# A minibinder against a Streptomyces DUF6924 protein

The target is a DUF6924 domain-containing protein from Streptomyces, and the binder has 67 residues. All structures and binding effects described here are computed, not measured.

Target sequence: MVELSGLSERSEFSPVIIRTDFTDEAAWQETTAELESSSPHDGDPAQSYDVVEAPELDGADTDAVLAAISADEELWEQLSVVFVADGTTMRAGHHALLAVTTMTREDFDDDEDYEAAVEFGREFRTVPSGVHSIHVNLELANMDFEEFSSSAHEDSEGVFRSFAER

Starting binder: PSEEVKRRRKERVAFMRVLSKEIAKGMSKEEAIKWLREVAEKTKSPNEAEDARKFVELLKRYNVEFR

The two are predicted to dock like this:
Amino acid sequence: MVELSGLSERSEFSPVIIRTDFTDEAAWQETTAELESSSPHDGDPAQSYDVVEAPELDGADTDAVLAAISADEELWEQLSVVFVADGTTMRAGHHALLAVTTMTREDFDDDEDYEAAVEFGREFRTVPSGVHSIHVNLELANMDFEEFSSSAHEDSEGVFRSFAER
Amino acid sequence: PSEEVKRRRKERVAFMRVLSKEIAKGMSKEEAIKWLREVAEKTKSPNEAEDARKFVELLKRYNVEFR
Repeated sequence: MVELSGLSERSEFSPVIIRTDFTDEAAWQETTAELESSSPHDGDPAQSYDVVEAPELDGADTDAVLAAISADEELWEQLSVVFVADGTTMRAGHHALLAVTTMTREDFDDDEDYEAAVEFGREFRTVPSGVHSIHVNLELANMDFEEFSSSAHEDSEGVFRSFAER
Repeated sequence: PSEEVKRRRKERVAFMRVLSKEIAKGMSKEEAIKWLREVAEKTKSPNEAEDARKFVELLKRYNVEFR
């Protein structure tokens, strides 16, 4: 189990998964298997992401997760987005994780840039195979948060799946 | 987070926006890596050099398609 303060320096290069449901290890393994299938490669797929498995986050909602992230200054400084594997992730057949922006109004010089980024909310669901792409595109500012959240909003199940043919 | 960390994060976000604008000009992935390495070498800002090196590593590790 990885403590929040114990995350590796490599979290600035890899997505971070916050696990908030500990009731179904088989569902969790299915989720990580799909995540690993989209690994950017050049190494062990299990090392392409970091997992926070703190028992005190069992059942935590988005606000509690963001509070925990913001209390860890090194982690908060390094991440533009975090991914929550919660009870919905475990129960749903698609195993979608909740992508949550860590960006706040203070990060932007212009409030309008922030308002655009959160136009479709500060969170959206993504299939596990989308996690690496979301992470890197947001970290490089190659894409904006609302490009992913609006795509999820248009999905019949409310889940981002990919920008194939976009 | 402390005021120092908030300022550092805002600096990184500002540099991310600079990178975004360079990509929008039609820069290739290879050109972006070259440009970022030049920034890391020439800048007098240790934070900017660190950010540029981070962005190079991200571009090398991921199969990113520029938009």

The binder's first helix lies along an acidic stretch of the target, where its Arg9 bonds to the backbone and to Asp107. Its third helix and the following loop cover the target's Phe13, Val136 and Leu140. Each round mutates the best design so far, called the parent.

## Round 1: I23Q and F66Q

The binder's Ile23 and Phe66 both graze the target's Asn142. Together, I23Q and F66Q are predicted to weaken the interaction. Gln23 hydrogen-bonds to Asn142, but Gln66 makes no steady contact and the binder's Glu65 loses its backbone bond to that asparagine. Removing two hydrophobic side chains may loosen the binder's tail.

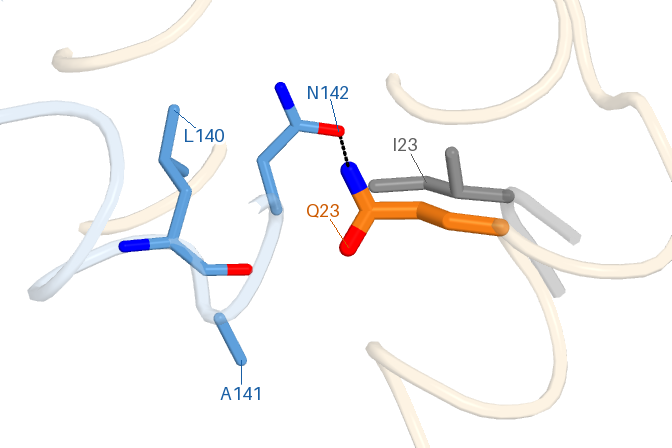
I23Q beside the target's Leu140, Ala141 and Asn142, with the old side chain gray, the new one orange and target residues blue. Dashes in these pictures mark polar contacts in a single prediction; only those that persist from model to model count as bonds in the text.

## Round 2: P1Y

The binder's Pro1 rests on the target's Ser70 and Trp76. In the model, P1Y is a setback for binding. Tyrosine only brushes them, and the binder's Val5 slips off Trp76 and Glu77. The compact proline probably seats this end better.

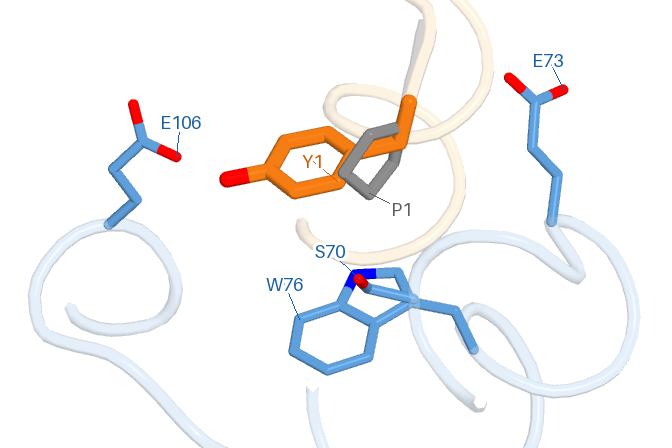
P1Y with the target's Ser70, Glu73, Trp76 and Glu106.

## Round 3: M16L and S45D

The binder's Met16 lies against the target's Glu139 and Ala141, while Ser45 has no steady partner. The M16L/S45D variant is expected to lose affinity. Leu16 packs on Leu140 and Ala141, Asp45 makes no lasting contact, and the binder's Ser20 loses its hold on Ala141. Branched leucine may fit poorly, though the two mutations cannot be separated.

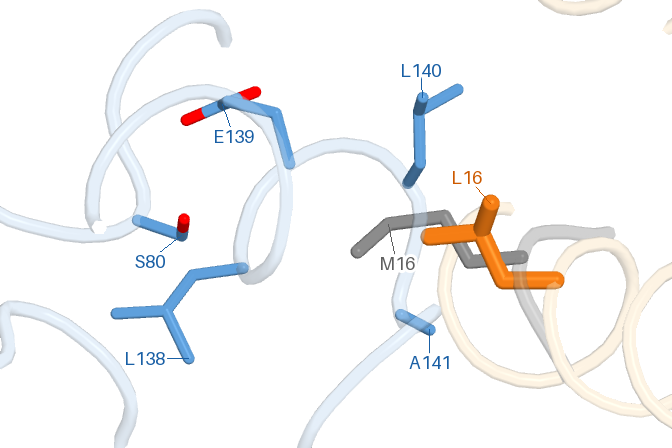
M16L with the target's Ser80, Glu139, Leu140 and Ala141.

## Round 4: R17T

The binder's Arg17 forms a salt bridge with the target's Asp113. If tested, R17T should come out about level with the parent, by prediction. Threonine finds no steady partner, so the bridge appears dispensable. The starting design remains the parent.

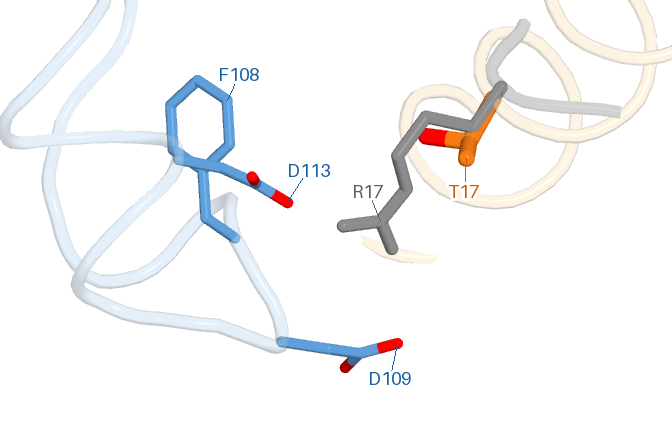
R17T near the target's Phe108, Asp109 and Asp113.

## Round 5: K54A and L58Y

The binder's Lys54 touches the target's Glu12 and Phe13 and bonds to Gln78 and Glu139. Leu58 sits against the target's Phe13, Val136 and Leu140. The pair K54A and L58Y is computed to strengthen the interaction, and both are carried forward.

Ala54 barely reaches Phe13. Tyr58 keeps leucine's partners, adds packing on Glu139 and hydrogen-bonds to the target's His135. The ring plausibly fills this patch more fully, although the alanine may contribute.

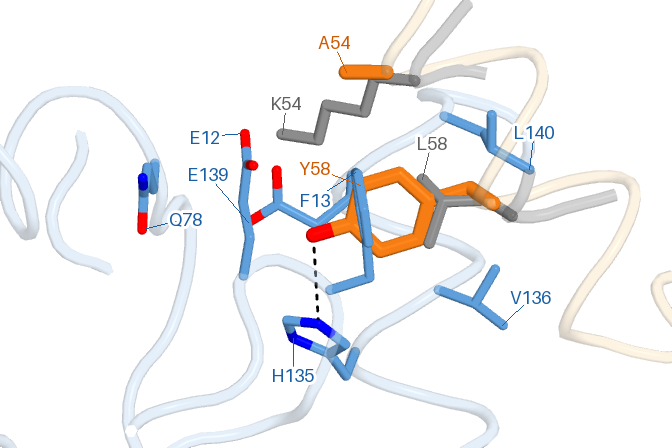
L58Y and K54A among the target's Phe13, His135, Val136, Glu139 and Leu140.

## Round 6: S20D, E57D and L59I

The binder's Ser20 hydrogen-bonds to the backbone of the target's Ala141, Glu57 leans on Phe13, and Leu59 on Leu140. Introduced together, S20D, E57D and L59I are a large predicted setback. Asp57 and Ile59 keep their partners, but Asp20 loses the bond and approaches the target's Asp144. Repulsion between these acids is a likely, though unisolated, cause.

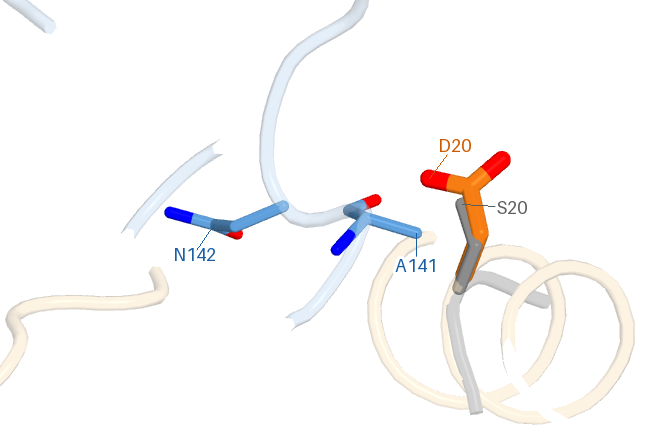
S20D beside the target's Ala141 and Asn142.

## Round 7: Y62R

The binder's Tyr62 hydrogen-bonds to the backbone of the target's Phe13 and packs on Pro40, His132 and Val136. The Y62R variant is predicted to lose much affinity. Arginine merely skims Pro40, Asp44 and His132, and the binder's Tyr58 loses its bond to His135. A flexible, charged chain apparently cannot replace the anchored ring.

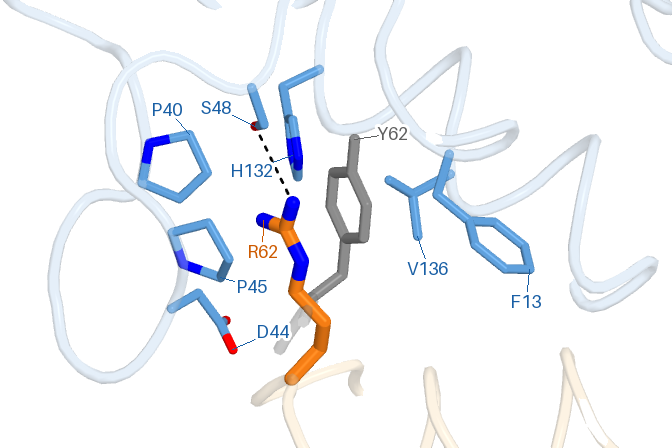
Y62R with the target's Phe13, Pro40, Asp44, His132 and Val136.

## Round 8: Y58M

The binder's Tyr58 spans the target's Phe13, Val136, Glu139 and Leu140 and bonds to His135. Y58M is expected to come out far behind the parent. Methionine loses both Val136 and His135. Since Ala54 is unchanged, this supports a real contribution from the tyrosine, probably through its breadth and perhaps its hydroxyl.

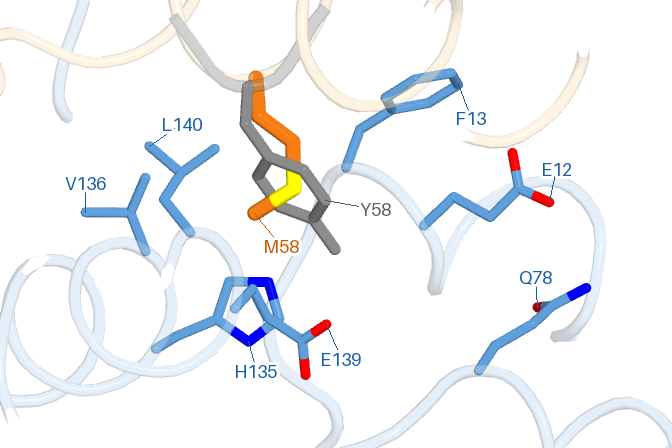
Y58M with the target's Phe13, His135, Val136, Glu139 and Leu140.

## Round 9: R61E

The binder's Arg61 lies across the target's Phe13. In the model, R61E greatly weakens the interaction. Glutamate leaves Phe13 and hardly touches His41, while the binder's Tyr62 comes away from His132. Lost packing and added negative charge against an acidic target could both matter.

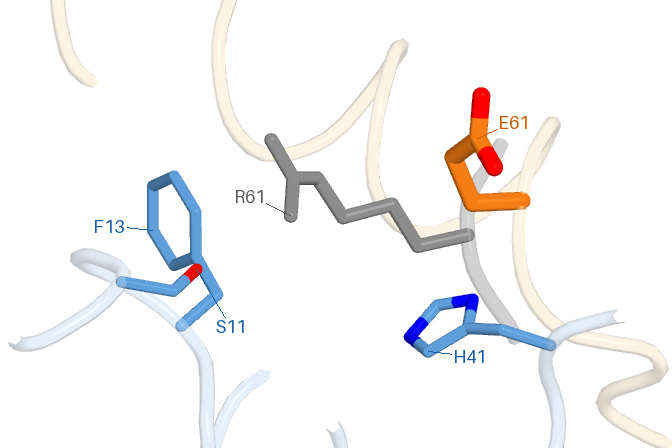
R61E near the target's Ser11, Phe13 and His41.

## Round 10: A54K and Y62N

The binder's Ala54 grazes the target's Phe13, and Tyr62 bonds to that residue's backbone. Combined, A54K and Y62N are a major computed setback. Lys54 forms a salt bridge with the target's Glu12, but Asn62 has only glancing contacts with His41, Gln47 and Val136. As with arginine, losing the tyrosine is the likelier cause.

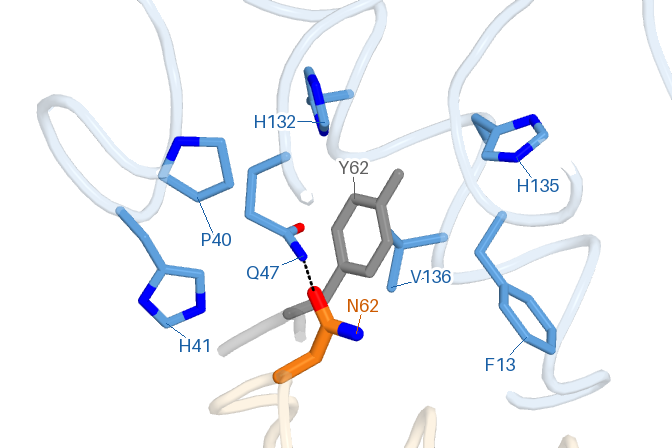
Y62N with the target's Phe13, His41, Gln47 and Val136.

## Round 11: R17H and Y62F

In this parent, the binder's Arg17 pairs with the target's Asp144, while Tyr62 holds the Phe13 backbone. The R17H/Y62F variant is expected to lose a great deal of affinity. His17 loses the bridge. Phe62 packs on the target's Phe13, Pro15, His132, His135 and Val136 but cannot make the backbone bond, and Tyr58's bond to His135 disappears. Given the earlier tolerance at position 17, the missing hydroxyl is the stronger suspect.

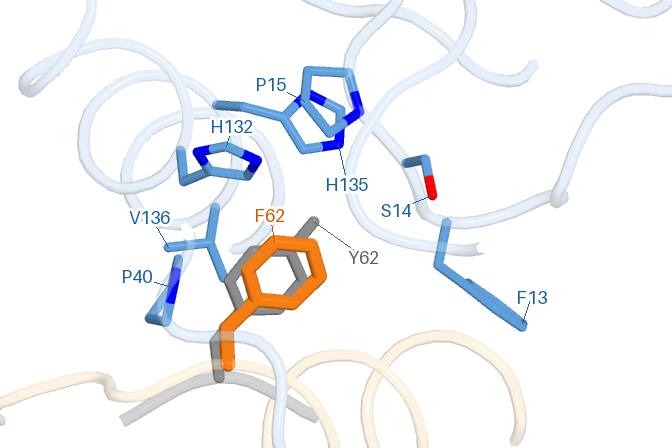
Y62F among the target's Phe13, Pro15, His132, His135 and Val136.

## Round 12: R17K

The binder's Arg17 again starts out paired with the target's Asp144. R17K is predicted to finish roughly level with the parent. Lysine bridges to the target's Asp113 instead, suggesting that neither pairing is critical. Arginine stays.

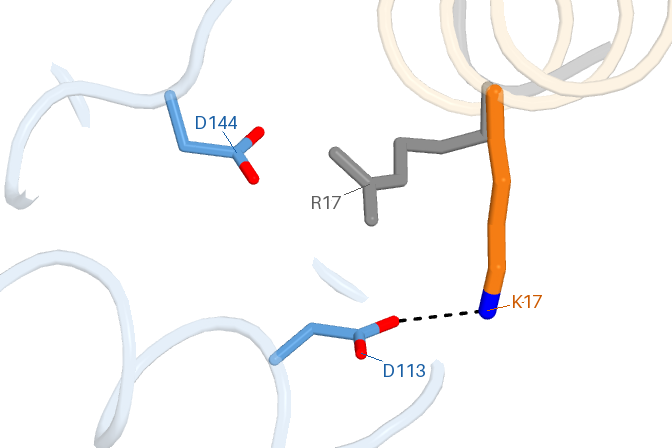
R17K with the target's Asp113 and Asp144.

## Round 13: V5A, R8K and I33K

The binder's Val5 touches the target's Glu73, Arg8 rests on Glu77, and Ile33 has no steady contact. Together, V5A, R8K and I33K strengthen the modelled interaction, and all are kept. Ala5 retains Glu73, Lys8 adds a salt bridge to Glu77, and Lys33 stays off the interface. The bridge or the extra positive charge may help, but no single mutation can take the credit.

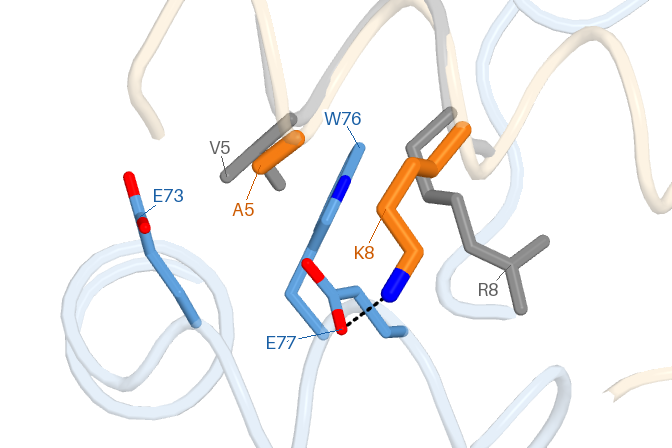
V5A and R8K with the target's Glu73, Trp76 and Glu77.

## Round 14: A5P, R61F and R67L

The binder's Ala5 touches the target's Glu73, Arg61 contacts Ser11 and Phe13, and Arg67 holds Asn142 and Met143. As a set, A5P, R61F and R67L are predicted to be about neutral and are not kept. Pro5 loses contact, Phe61 moves onto the target's His41, and Leu67 barely meets Asn142. The binder's Lys6 gains a bridge to Glu73, perhaps compensating. Position 61 can apparently do without arginine here.

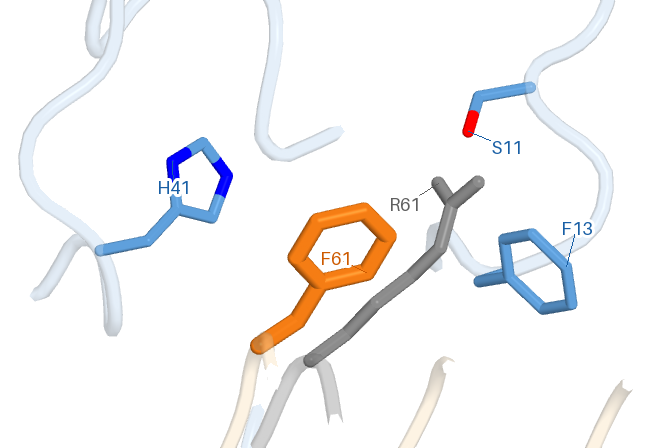
R61F near the target's Ser11, Phe13 and His41.

## Round 15: P1I, A5N and M16K

The binder's Pro1 packs on the target's Ser70 and Trp76, Ala5 on Glu73, and Met16 on Met103, Glu139 and Ala141. The P1I/A5N/M16K variant is computed to lose substantial affinity. Ile1 keeps proline's partners, Asn5 bonds to Glu73, and Lys16 bonds to Ser80 and Glu139. However, the binder's Lys8 and Arg12 lose bridges to Glu77 and Glu139, respectively. Partly burying the charge of Lys16 may cost more than its bonds repay, though the other mutations could share the blame.

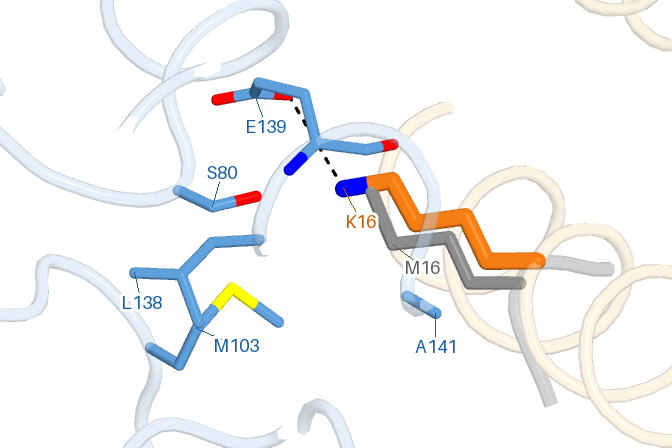
M16K with the target's Ser80, Met103, Glu139 and Ala141.

## Round 16: M16Y

The binder's Met16 still lies against the target's Met103, Glu139 and Ala141. M16Y is expected to come out ahead of the parent, and it is carried forward. Tyrosine trades those contacts for Leu140, while the binder's Ala5 and Arg12 gain contacts with the target's Glu77. Leu16 also reached Leu140, so that contact alone does not explain the gain. The broad ring may seat the helix better.

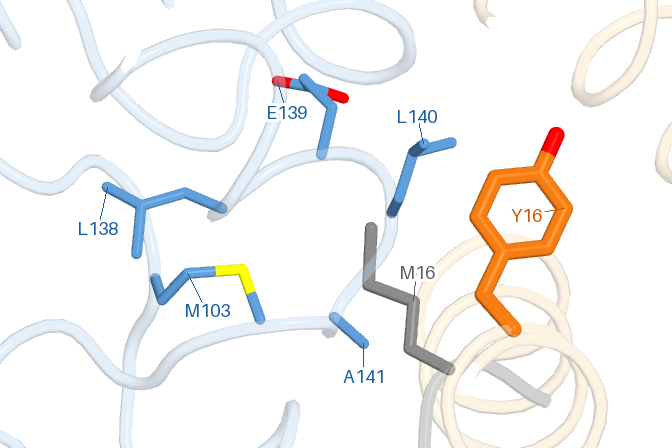
M16Y with the target's Met103, Glu139, Leu140 and Ala141.

## Round 17: A5V and A54K

The binder's Ala5 now touches the target's Glu73, Trp76 and Glu77, and Ala54 grazes Phe13. Together, A5V and A54K leave the predicted interaction about unchanged, so the parent stands. Val5 keeps the same partners, and Lys54 packs on Phe13 and bridges to the target's Glu12. Unless their effects cancel, neither alanine is essential, which further points to Tyr58 behind the round 5 gain.

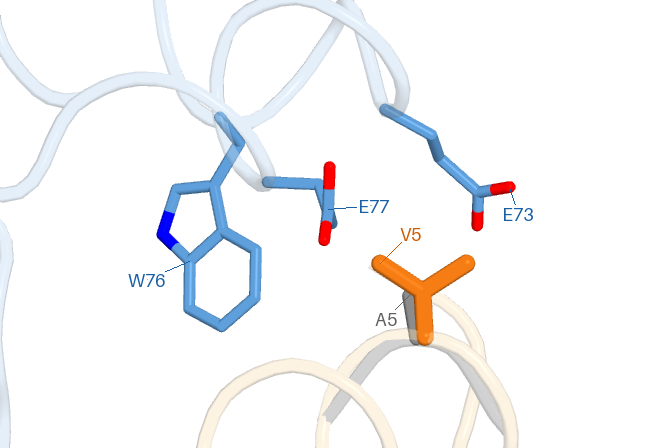
A5V with the target's Glu73, Trp76 and Glu77.

## What this target wants from a binder

The best design comes from round 16 and carries V5A, R8K, M16Y, I33K, K54A and L58Y. It is predicted to bind far better than the start, with a confidently modelled interface.

Final binder: PSEEAKRKRKERVAFYRVLSKEIAKGMSKEEAKKWLREVAEKTKSPNEAEDARAFVEYLKRYNVEFR

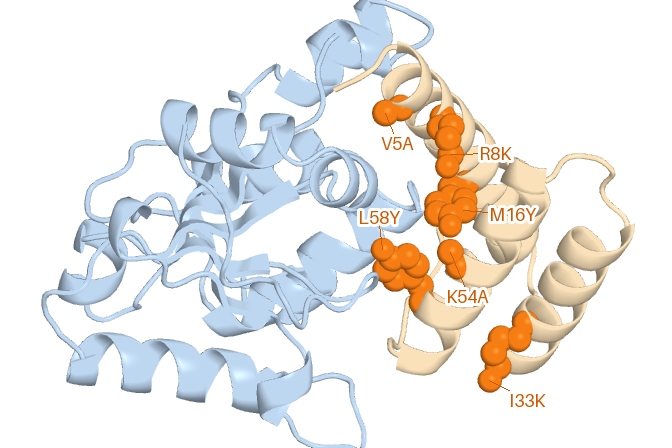
The final complex, with the target pale blue, the binder pale orange and side chains that differ from the start as orange spheres.

The predictions favor tyrosines at binder positions 16, 58 and 62. Tyr16 covers the target's Leu140, and Tyr58 spans Phe13, Val136, Glu139 and Leu140, although its bond to His135 is absent from the final model. Tyr62 combines ring packing with a hydrogen bond to the Phe13 backbone, and every variant replacing it fares far worse.

Along the first helix, the models retain a compact Pro1, a small neutral Ser20, and basic Lys6, Arg9 and Lys10 facing the target's Glu106, Asp107 and Asp109, though these basic residues are never varied. Binder positions 5, 17 and 54 appear more tolerant.

The predictions argue against an acid at binder position 61 and, less certainly, an acid at 20, lysine at 16, or glutamines at 23 and 66. New hydrogen bonds and salt bridges do not reliably improve predicted binding, and the clearest support is for well-fitted aromatic rings on the target's hydrophobic patch.